# Reading an antibody interface on an Asp23/Gls24 family protein

A single arginine stands out on this target: long, positively charged and exposed in a loop just after a helix, beside oily residues and not far from a glutamate. What should an antibody place against such a surface? The target is an Asp23/Gls24 family envelope stress response protein from Amycolatopsis, and the sequence may be one domain of it.

Target: MTTVAPRAVRRIAARAAREVGGVDGAVTAEATVDGEVTTLDIRLPVTYPAPIAATAERVRVHLRERAADLTGLRVERVDITIAGGAR

Starting antibody, heavy and light variable domains: VH: QVQLKQSGAELVRPGASVKLSCKASGYSDTGYNMNWLKKRPGQGLEWIARINLILDVVYYNENFKDKATLTAEKSSSNVYMQLSSLTSEDSAVYFCARFPSGATSSSSYRRHVWGTGTTVTVSS VL: DIVMTQSQKFMSTSGGDRVSITCKTSQNVNNYLAWFQQKPGQSPKLLIYSGSNRATGVSDRFTGSGSGTEFIFTISYAQSEDLADYFCHQAYNSPLTFGAGTKLELK

Here is the predicted structure of the unmutated complex.
Amino acid sequence: MTTVAPRAVRRIAARAAREVGGVDGAVTAEATVDGEVTTLDIRLPVTYPAPIAATAERVRVHLRERAADLTGLRVERVDITIAGGAR
Amino acid sequence: QVQLKQSGAELVRPGASVKLSCKASGYSDTGYNMNWLKKRPGQGLEWIARINLILDVVYYNENFKDKATLTAEKSSSNVYMQLSSLTSEDSAVYFCARFPSGATSSSSYRRHVWGTGTTVTVSS
Amino acid sequence: DIVMTQSQKFMSTSGGDRVSITCKTSQNVNNYLAWFQQKPGQSPKLLIYSGSNRATGVSDRFTGSGSGTEFIFTISYAQSEDLADYFCHQAYNSPLTFGAGTKLELK
């Protein structure tokens, strides 16, 4: 029985989030892993002029498949917090 | 197109060990999970283990944790499975296969591929 | 472990008829369900993934339906090329598990 370390999932999720257009800067990710399921919490920097809500939704959709593909875990939920809040 | 090439048939004695190989070749292969499976006549496929080459983690079926060991050589795109303490119950065809776990998209399933199988025969 | 049950070990066809195979799962697998075809001496071939999606190059004679704990695989009109072993597979949880298979034969 091997349990995937949450730190590895966090690194993968943060990198995957940066694949989405409008995301530029440091992405902070937290992950909880329970068996074959993970939940992601993402602090997302959205670069002007990208629309914040649309960009966050694209990240959520992308991470549900991309993080699952890379880790082999089911991504149950992706919670996104917009970093900085300005603009 | 990705192909999985498996090592040749093995005829081995009880109590011995054998190391089977599976090499990915072809186009860019972005799938990082390799599964090993056992098929005996008249029985369904049994999943043995999965190695994740990004996380460097192996997931074992509990029934095989003392039988099989998975390793990889990333530079040559080889994955290996060693079977130890062989008995007649280990005589089977062994497949390596790449298929999604955790993902449901068509792009994930496009990377689905099976090796040709390696027959292991344990003689008494 | 998630048990995959195919109640029919064998099914017969006269050719040209509709064949349906049921796979029941002991736990909800959502849509993490695939159907494979395997002919003697060959590797399994993916036909249906995610419950109902046909894999690339697979005939529209093959369909998948169902969700959760009950899934149905259908051949709309069976041909001689379809004589094979058919089994379901779940990728929801480890250990990954497979149905024991249903062998499609001529009457």
């Amino acid at each position: 029985m091997t349990t995937v370390a949450p730190r590895a999932v966090r690194r993968i999720a943060a990198r995957a989030a940066r694949e989405v257009g409008g995301v530029d800067g440091a992405v902070t990710a937290e992950a909880t892993v329970d068996g074959e399921v993970t939940t992601l919490d993402i602090r997302l920097p959205v670069t002007y002029p990208a629309p914040i809500a649309a960009t966050a939704e694209r990240v959520r959709v992308h991470l549900r498949e991309r993080a699952a593909d890379l880790t082999g875990l089911r991504v149950e939920r992706v919670d996104i917090t917009i970093a900085g809040g300005a603009r | 197109q990705v192909q999985l090439k498996q090592s040749g048939a093995e005829l081995v004695r009880p109590g011995a060990s054998v190391k089977l190989s599976c090499k990915a070749s072809g186009y860019s292969d972005t799938g990082y999970n390799m599964n090993w499976l056992k098929k005996r006549p008249g029985q369904g496929l049994e999943w043995i283990a999965r190695i994740n080459l990004i996380l460097d983690v192996v997931y074992y079926n509990e029934n095989f944790k003392d039988k099989a060991t998975l390793t990889a050589e990333k530079s040559s795109s080889n994955v290996y499975m060693q079977l130890s303490s062989l008995t007649s119950e280990d005589s089977a065809v062994y497949f390596c296969a790449r298929f999604p776990s955790g993902a449901t998209s068509s792009s994930s399933y496009r990377r689905h591929v099976w090796g040709t199988g390696t027959t292991v025969t344990v003689s008494s | 472990d998630i048990v995959m049950t195919q109640s029919q070990k064998f099914m017969s066809t006269s050719g040209g008829d509709r064949v349906s195979i049921t796979c029941k799962t002991s736990q909800n697998v959502n849509n993490y369900l695939a159907w494979f075809q395997q002919k003697p001496g060959q590797s399994p071939k993916l036909l249906i993934y995610s419950g109902s999606n046909r894999a690339t190059g697979v005939s529209d004679r093959f369909t998948g339906s169902g969700s959760g704990t009950e899934f149905i695989f259908t051949i709309s009109y069976a041909q001689s090329e379809d004589l094979a072993d058919y089994f379901c597979h779940q990728a929801y949880n480890s250990p990954l598990t497979f149905g024991a298979g249903t062998k499609l034969e001529l009457k």

The arginine is target R74, and the glutamate is E36. Nearby helices offer A8, I12, E65, A68, D69, L70 and T71. Binder residues carry the prefix H: or L: for heavy or light chain, and numbers simply count along each chain. Both the structures of these complexes and the binding outcomes drawn from them are computed predictions, not measurements.

Each candidate is built from the incumbent, the best design so far, which at first is the starting antibody.

## Heavy-chain CDR-H3 along the helix

Is the H:R111->N candidate predicted to be a poorer binder than the incumbent?

No, the two are predicted to be equivalent, and the incumbent stays. H:R111, in CDR-H3, forms a salt bridge with target D69. Asparagine is shorter and uncharged, and it makes no lasting contact. Since losing the bridge costs nothing visible, this charge pair probably adds little to the predicted binding.

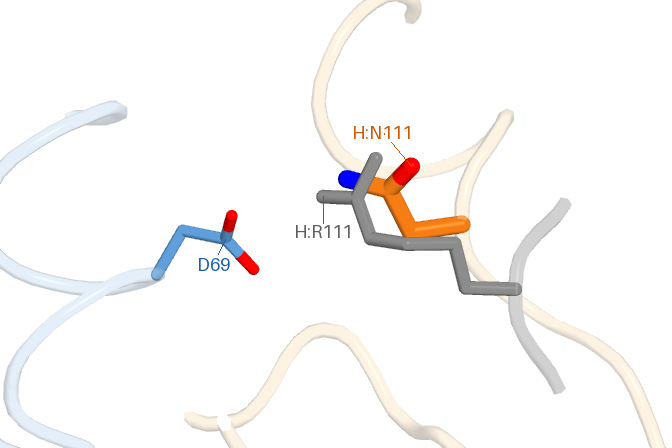
Close-up of H:R111->N near target D69, with the old side chain gray, the new one orange and the target's residues blue. In every panel, a dashed line is a polar contact in that particular model; only those that persist from model to model count as bonds in the text.

Does H:S101->A, also in CDR-H3, give a candidate predicted to bind more tightly than the incumbent?

No, predicted binding is essentially unchanged, so the serine stays. H:S101 only grazes target A68 and G72, and alanine does much the same, reaching L73 as well. Elsewhere H:Y32 loses its packing on L70, while H:Y59 gains contact with T2 and H:S107 a hydrogen bond to E65. Swapping one tiny side chain for another likely changes too little to matter.

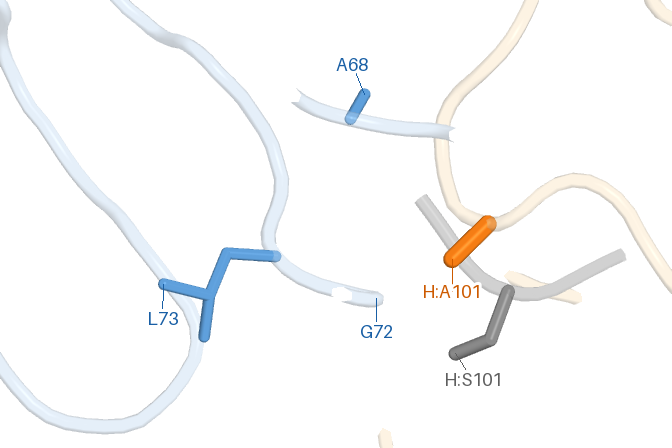
Close-up of H:S101->A with target A68, G72 and L73.

## The light chain at target R74

Claim: a candidate carrying L:Y32->L and L:Y92->I is predicted to bind about as well as the incumbent. True or false?

False; it is predicted to bind worse, and neither substitution is kept. Both tyrosines, in CDR-L1 and CDR-L3, pack on target R74, and L:Y92 adds a backbone hydrogen bond. The model settles on no clear placement for either replacement. Leucine and isoleucine lack the flat aromatic ring that can lie against an arginine, a plausible reason, though the pair cannot be split.

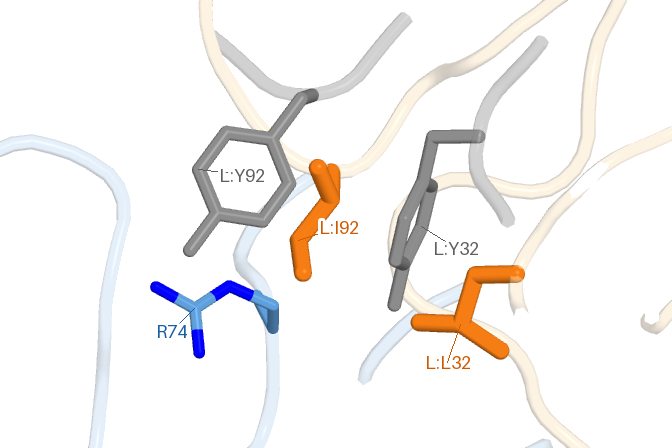
Close-up of L:Y32->L and L:Y92->I around target R74.

Compare the L:N93->Y candidate with the incumbent: which is predicted to bind more tightly?

The incumbent is, so L:N93 remains. This CDR-L3 asparagine hydrogen-bonds to target R74. The tyrosine has no reliable modelled position, so its contacts cannot be read. Its much greater bulk may be hard to fit here.

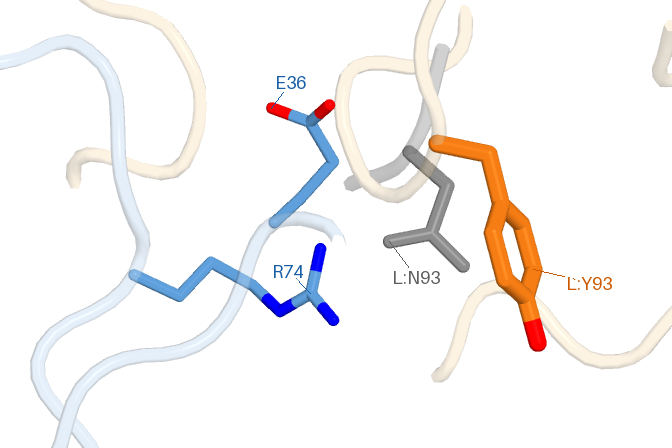
Close-up of L:N93->Y with target E36 and R74.

Do L:Y92->H and L:S94->V together bring about stronger predicted binding?

No, predicted binding weakens greatly, and the incumbent is unchanged. L:Y92 holds target R74, while L:S94 hydrogen-bonds to E36 through both its backbone and its side chain. Neither new residue is placed with confidence. Valine has no polar group with which to replace the serine side chain's bond, which may contribute, but the loss belongs to the pair.

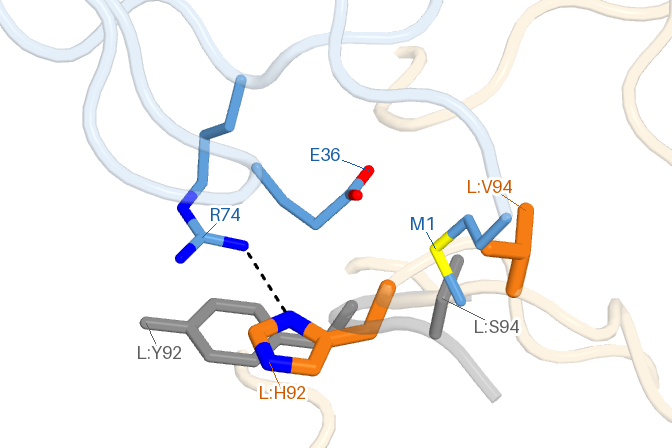
Close-up of L:Y92->H and L:S94->V with target M1, E36 and R74.

## The heavy chain on the oily patch

What happens to predicted binding when H:Y32->K and H:L55->M are made together?

It likely goes up, and both substitutions are carried forward. In CDR-H1, lysine merely brushes target L70, where tyrosine packed. In CDR-H2, methionine keeps leucine's contacts with V4, I12 and T71 and adds A8. Nearby, H:R50 gains a salt bridge with E36 and a side-chain hydrogen bond to the backbone of G72, and H:Y59 packs on E36; L:S94 loses its backbone bond to E36. Methionine's long, flexible, oily chain suits the patch, but the pair shares the credit.

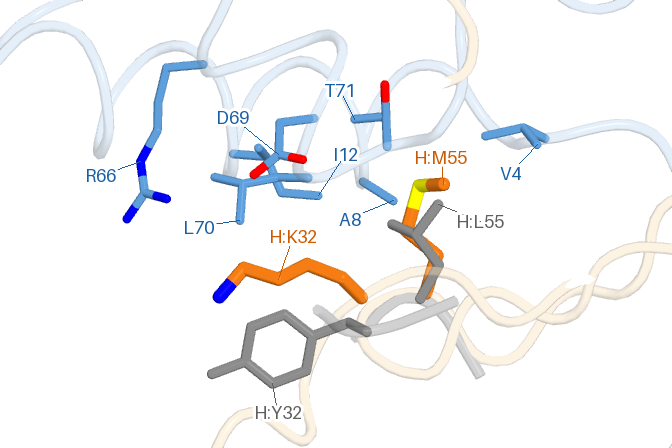
Close-up of H:Y32->K and H:L55->M with target V4, A8, I12, R66, D69, L70 and T71.

Is the H:M55->Y candidate predicted to be a poorer binder than this new incumbent?

Yes, much poorer, so methionine stays. H:M55 packs among target V4, A8, I12 and T71; the model finds no dependable position for tyrosine. A bulky, rigid ring probably fits this patch less easily than a slim, flexible chain.

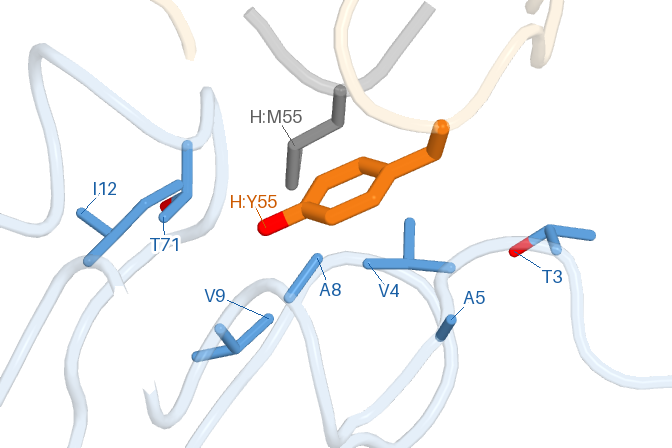
Close-up of H:M55->Y with target T3, V4, A5, A8, V9, I12 and T71.

## The ring of L:Y92

Is the L:Y92->F candidate predicted to bind more tightly than the incumbent?

No, predicted binding is essentially unchanged, and the tyrosine is retained. Phenylalanine keeps both the packing on target R74 and the backbone hydrogen bond to it. What it gives up is the hydroxyl, which makes no listed contact in this incumbent. The aromatic ring is likely the part that counts here.

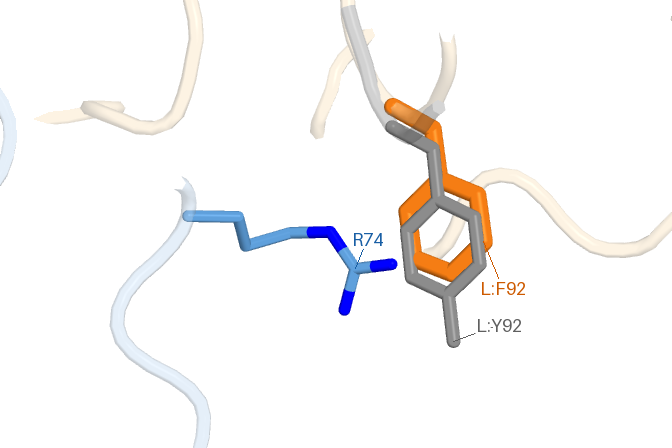
Close-up of L:Y92->F against target R74.

## From I12 and L70 across to R74

Claim: adding H:I54->L and L:N93->F leaves predicted binding about equal to the incumbent's. True or false?

False; the candidate is predicted to bind better, and both substitutions are carried forward. H:L54, in CDR-H2, packs on target I12 and L70 just as isoleucine did. L:F93 makes no lasting contact, so asparagine's bond to R74 is gone. Around them, H:N52 now packs on T71, L:Y92 gains a side-chain hydrogen bond to R74, and L:S94 packs on E36. These neighboring gains may explain the improvement, but not which substitution produced it.

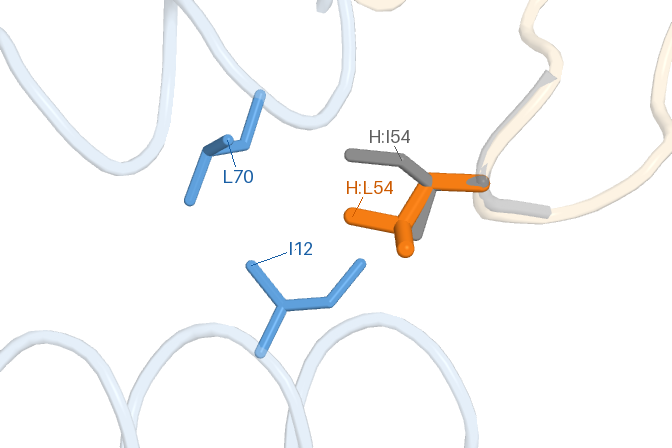
Close-up of H:I54->L with target I12 and L70.

Compare the candidate carrying H:N33->R and L:Y92->R with the incumbent: which is predicted to bind more tightly?

The incumbent, by a large margin, so both original residues stay. H:N33, in CDR-H1, makes a side-chain hydrogen bond to the backbone of target D69, and L:Y92 packs on and bonds to R74. Neither arginine gets a trustworthy placement. At L:92, a positive charge facing target R74 would be expected to repel it, though the loss cannot be divided between the two changes.

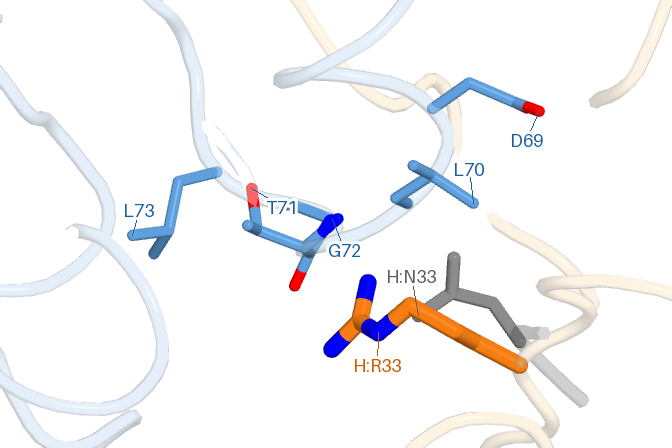
Close-up of H:N33->R with target D69, L70, T71, G72 and L73.

Does L:Y92->L bring about stronger predicted binding?

No, predicted binding weakens greatly, and this time a single substitution is responsible. Leucine hardly meets target R74, losing tyrosine's packing and both kinds of hydrogen bond. Farther away, H:T104 and H:S105 also lose bonds to E65. Leucine is oily but not aromatic, probably a poor partner for arginine; phenylalanine's near-equal showing in the earlier incumbent fits that reading. Tyrosine stays.

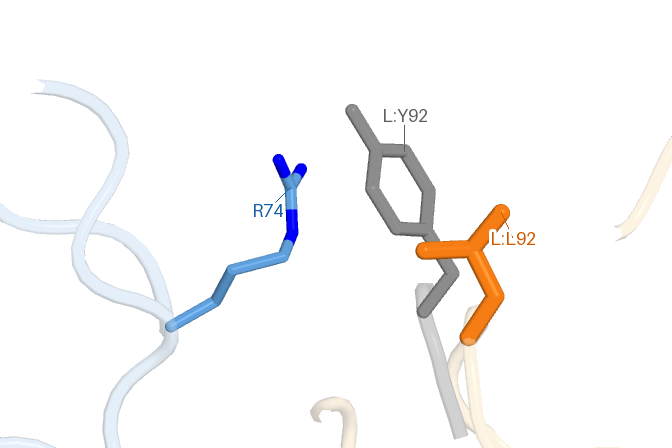
Close-up of L:Y92->L against target R74.

## H:Y59 and its neighbors

What happens to predicted binding with H:Y59->R and L:Y92->F together?

It likely goes down, and by a lot; neither is adopted. In CDR-H2, H:Y59 packs on target V4, E36 and L73 and hydrogen-bonds to the backbone of T71. Arginine gains a salt bridge with E36 but gives up V4, L73 and the T71 bond. L:F92 keeps its packing and backbone bond to R74 but loses the side-chain bond. Trading oily contacts for one charge pair may be a poor exchange, though the two changes remain unseparated.

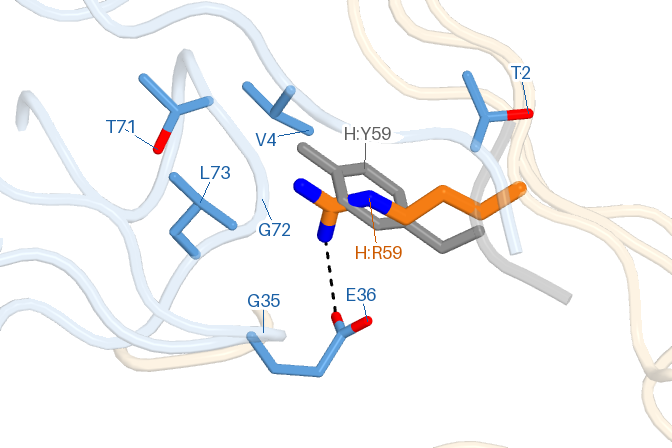
Close-up of H:Y59->R with target T2, V4, G35, E36, T71, G72 and L73.

Is a candidate with H:R50->I and H:Y59->R predicted to be a poorer binder than the incumbent?

Yes, far poorer, so both residues stay. H:R50 pairs with target E36 and hydrogen-bonds to the backbone of G72; isoleucine makes no lasting contact. H:R59 takes up a bond to the G72 backbone but loses tyrosine's packing. Uncharged isoleucine cannot answer E36's negative charge, a likely part of this joint loss.

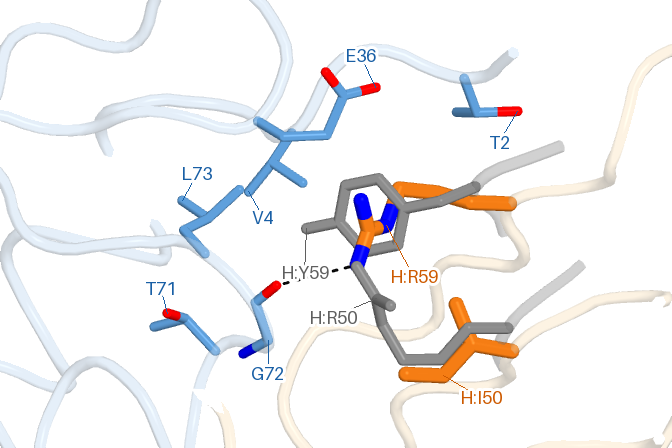
Close-up of H:R50->I and H:Y59->R with target T2, V4, E36, T71, G72 and L73.

## Two edges of the site

Does the candidate with H:M55->H and L:Y32->E bind more tightly, by prediction, than the incumbent?

No; predicted binding is weaker, and neither change is kept. The whole pose shifts. Histidine still packs on target V4 and bonds to the backbone of L70, but loses A8, I12 and T71, while L:E32 trades packing on R74 for a salt bridge with R64. Histidine is more polar than methionine and probably suits the oily patch less well, though the shift and the second substitution blur the cause.

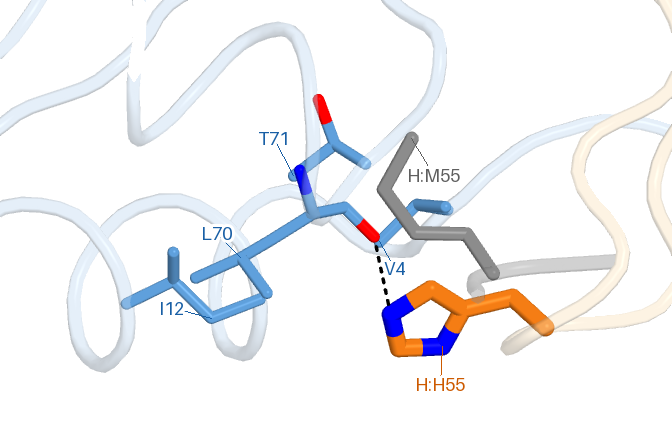
Close-up of H:M55->H with target V4, I12, L70 and T71, the old binder laid onto the new pose.

Claim: with H:V58->Y and L:Y32->A, the candidate is predicted to match the incumbent. True or false?

False; it is predicted to bind far worse, and the incumbent stands. H:V58, in CDR-H2, makes a backbone hydrogen bond to target T2, and L:Y32 packs on R74. Neither replacement has a well-defined modelled position, so the contacts do not explain the size of the drop or assign it to one change.

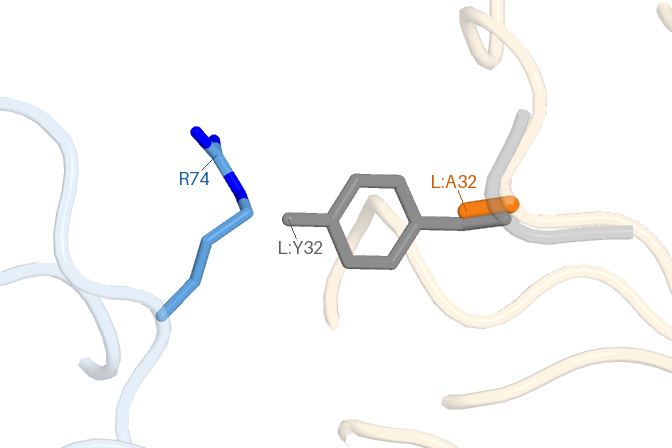
Close-up of L:Y32->A near target R74, the candidate laid onto the earlier design's pose.

## CDR-H3 beside the E36 loop

Compare the H:S101->Y candidate with the incumbent: which is predicted to bind more tightly?

The candidate, and tyrosine is carried forward. Where serine only grazed A68 and G72, tyrosine packs on target E36, L73 and R74, and its side chain hydrogen-bonds to the backbone of E36. H:Y59 also reaches G72, and H:S105 and H:S108 gain bonds to E65, while L:Y32 lets go of R74. A large aromatic residue that can also hydrogen-bond likely makes better use of this mixed surface.

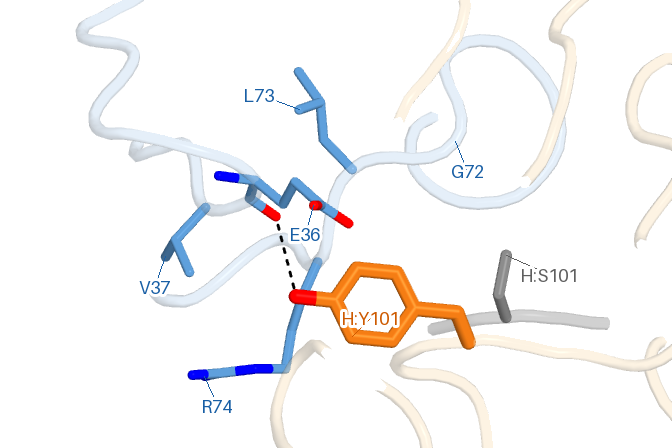
Close-up of H:S101->Y with target E36, V37, G72, L73 and R74.

Do H:N33->L and H:Y101->R together bring about stronger predicted binding?

No, predicted binding weakens greatly, and neither is kept. Leucine packs on target G72 but loses asparagine's bond to the D69 backbone. H:R101 gains a salt bridge with E36 and a bond to the G72 backbone, yet sits near R74. That like-charge repulsion may offset the new pairing, though the leucine could share the blame.

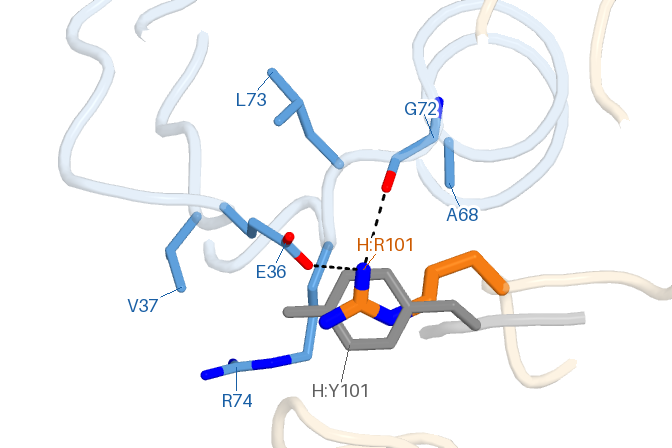
Close-up of H:Y101->R with target E36, V37, A68, G72, L73 and R74.

## The whole interface

The best design overall is the last incumbent, with H:Y32->K, H:I54->L, H:L55->M, H:S101->Y and L:N93->F. It is predicted to bind far better than the starting antibody.

Final antibody: VH: QVQLKQSGAELVRPGASVKLSCKASGYSDTGKNMNWLKKRPGQGLEWIARINLLMDVVYYNENFKDKATLTAEKSSSNVYMQLSSLTSEDSAVYFCARFPYGATSSSSYRRHVWGTGTTVTVSS VL: DIVMTQSQKFMSTSGGDRVSITCKTSQNVNNYLAWFQQKPGQSPKLLIYSGSNRATGVSDRFTGSGSGTEFIFTISYAQSEDLADYFCHQAYFSPLTFGAGTKLELK

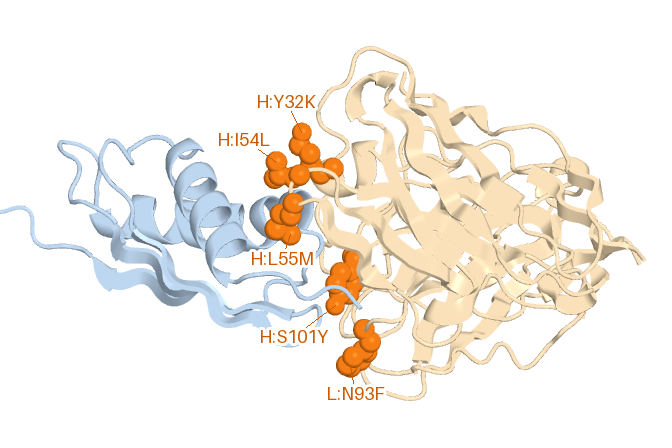
The whole final complex, target pale blue and binder pale orange, with the side chains that differ from the start as orange spheres.

What does this target want from a binder? At R74, the predictions favor an aromatic residue at L:92: tyrosine or phenylalanine serves, leucine alone is costly, and no pair containing histidine, isoleucine or arginine there does well. At H:101, tyrosine bridges E36, L73 and R74, whereas serine and alanine do little.

On the oily patch of V4, A8 and I12, a slim, flexible side chain such as methionine is favored at H:55 over tyrosine and, less certainly, histidine. Leucine at H:54 suits I12 and L70. The polar rim favors keeping H:R50 opposite E36, H:N33 at the D69 backbone, H:Y59 across V4 to L73, and L:S94 by E36, though the evidence for these comes only from paired changes.

Avoid adding positive charge beside R74, and do not assume that a new salt bridge repays lost packing. The bridge from H:R111 to D69 looked dispensable in the starting design. L:Y32 remains unresolved: it was never changed alone, and the final design does without its contact with R74. L:93 is also open, since tyrosine alone is unfavorable while phenylalanine was accepted only alongside H:I54->L.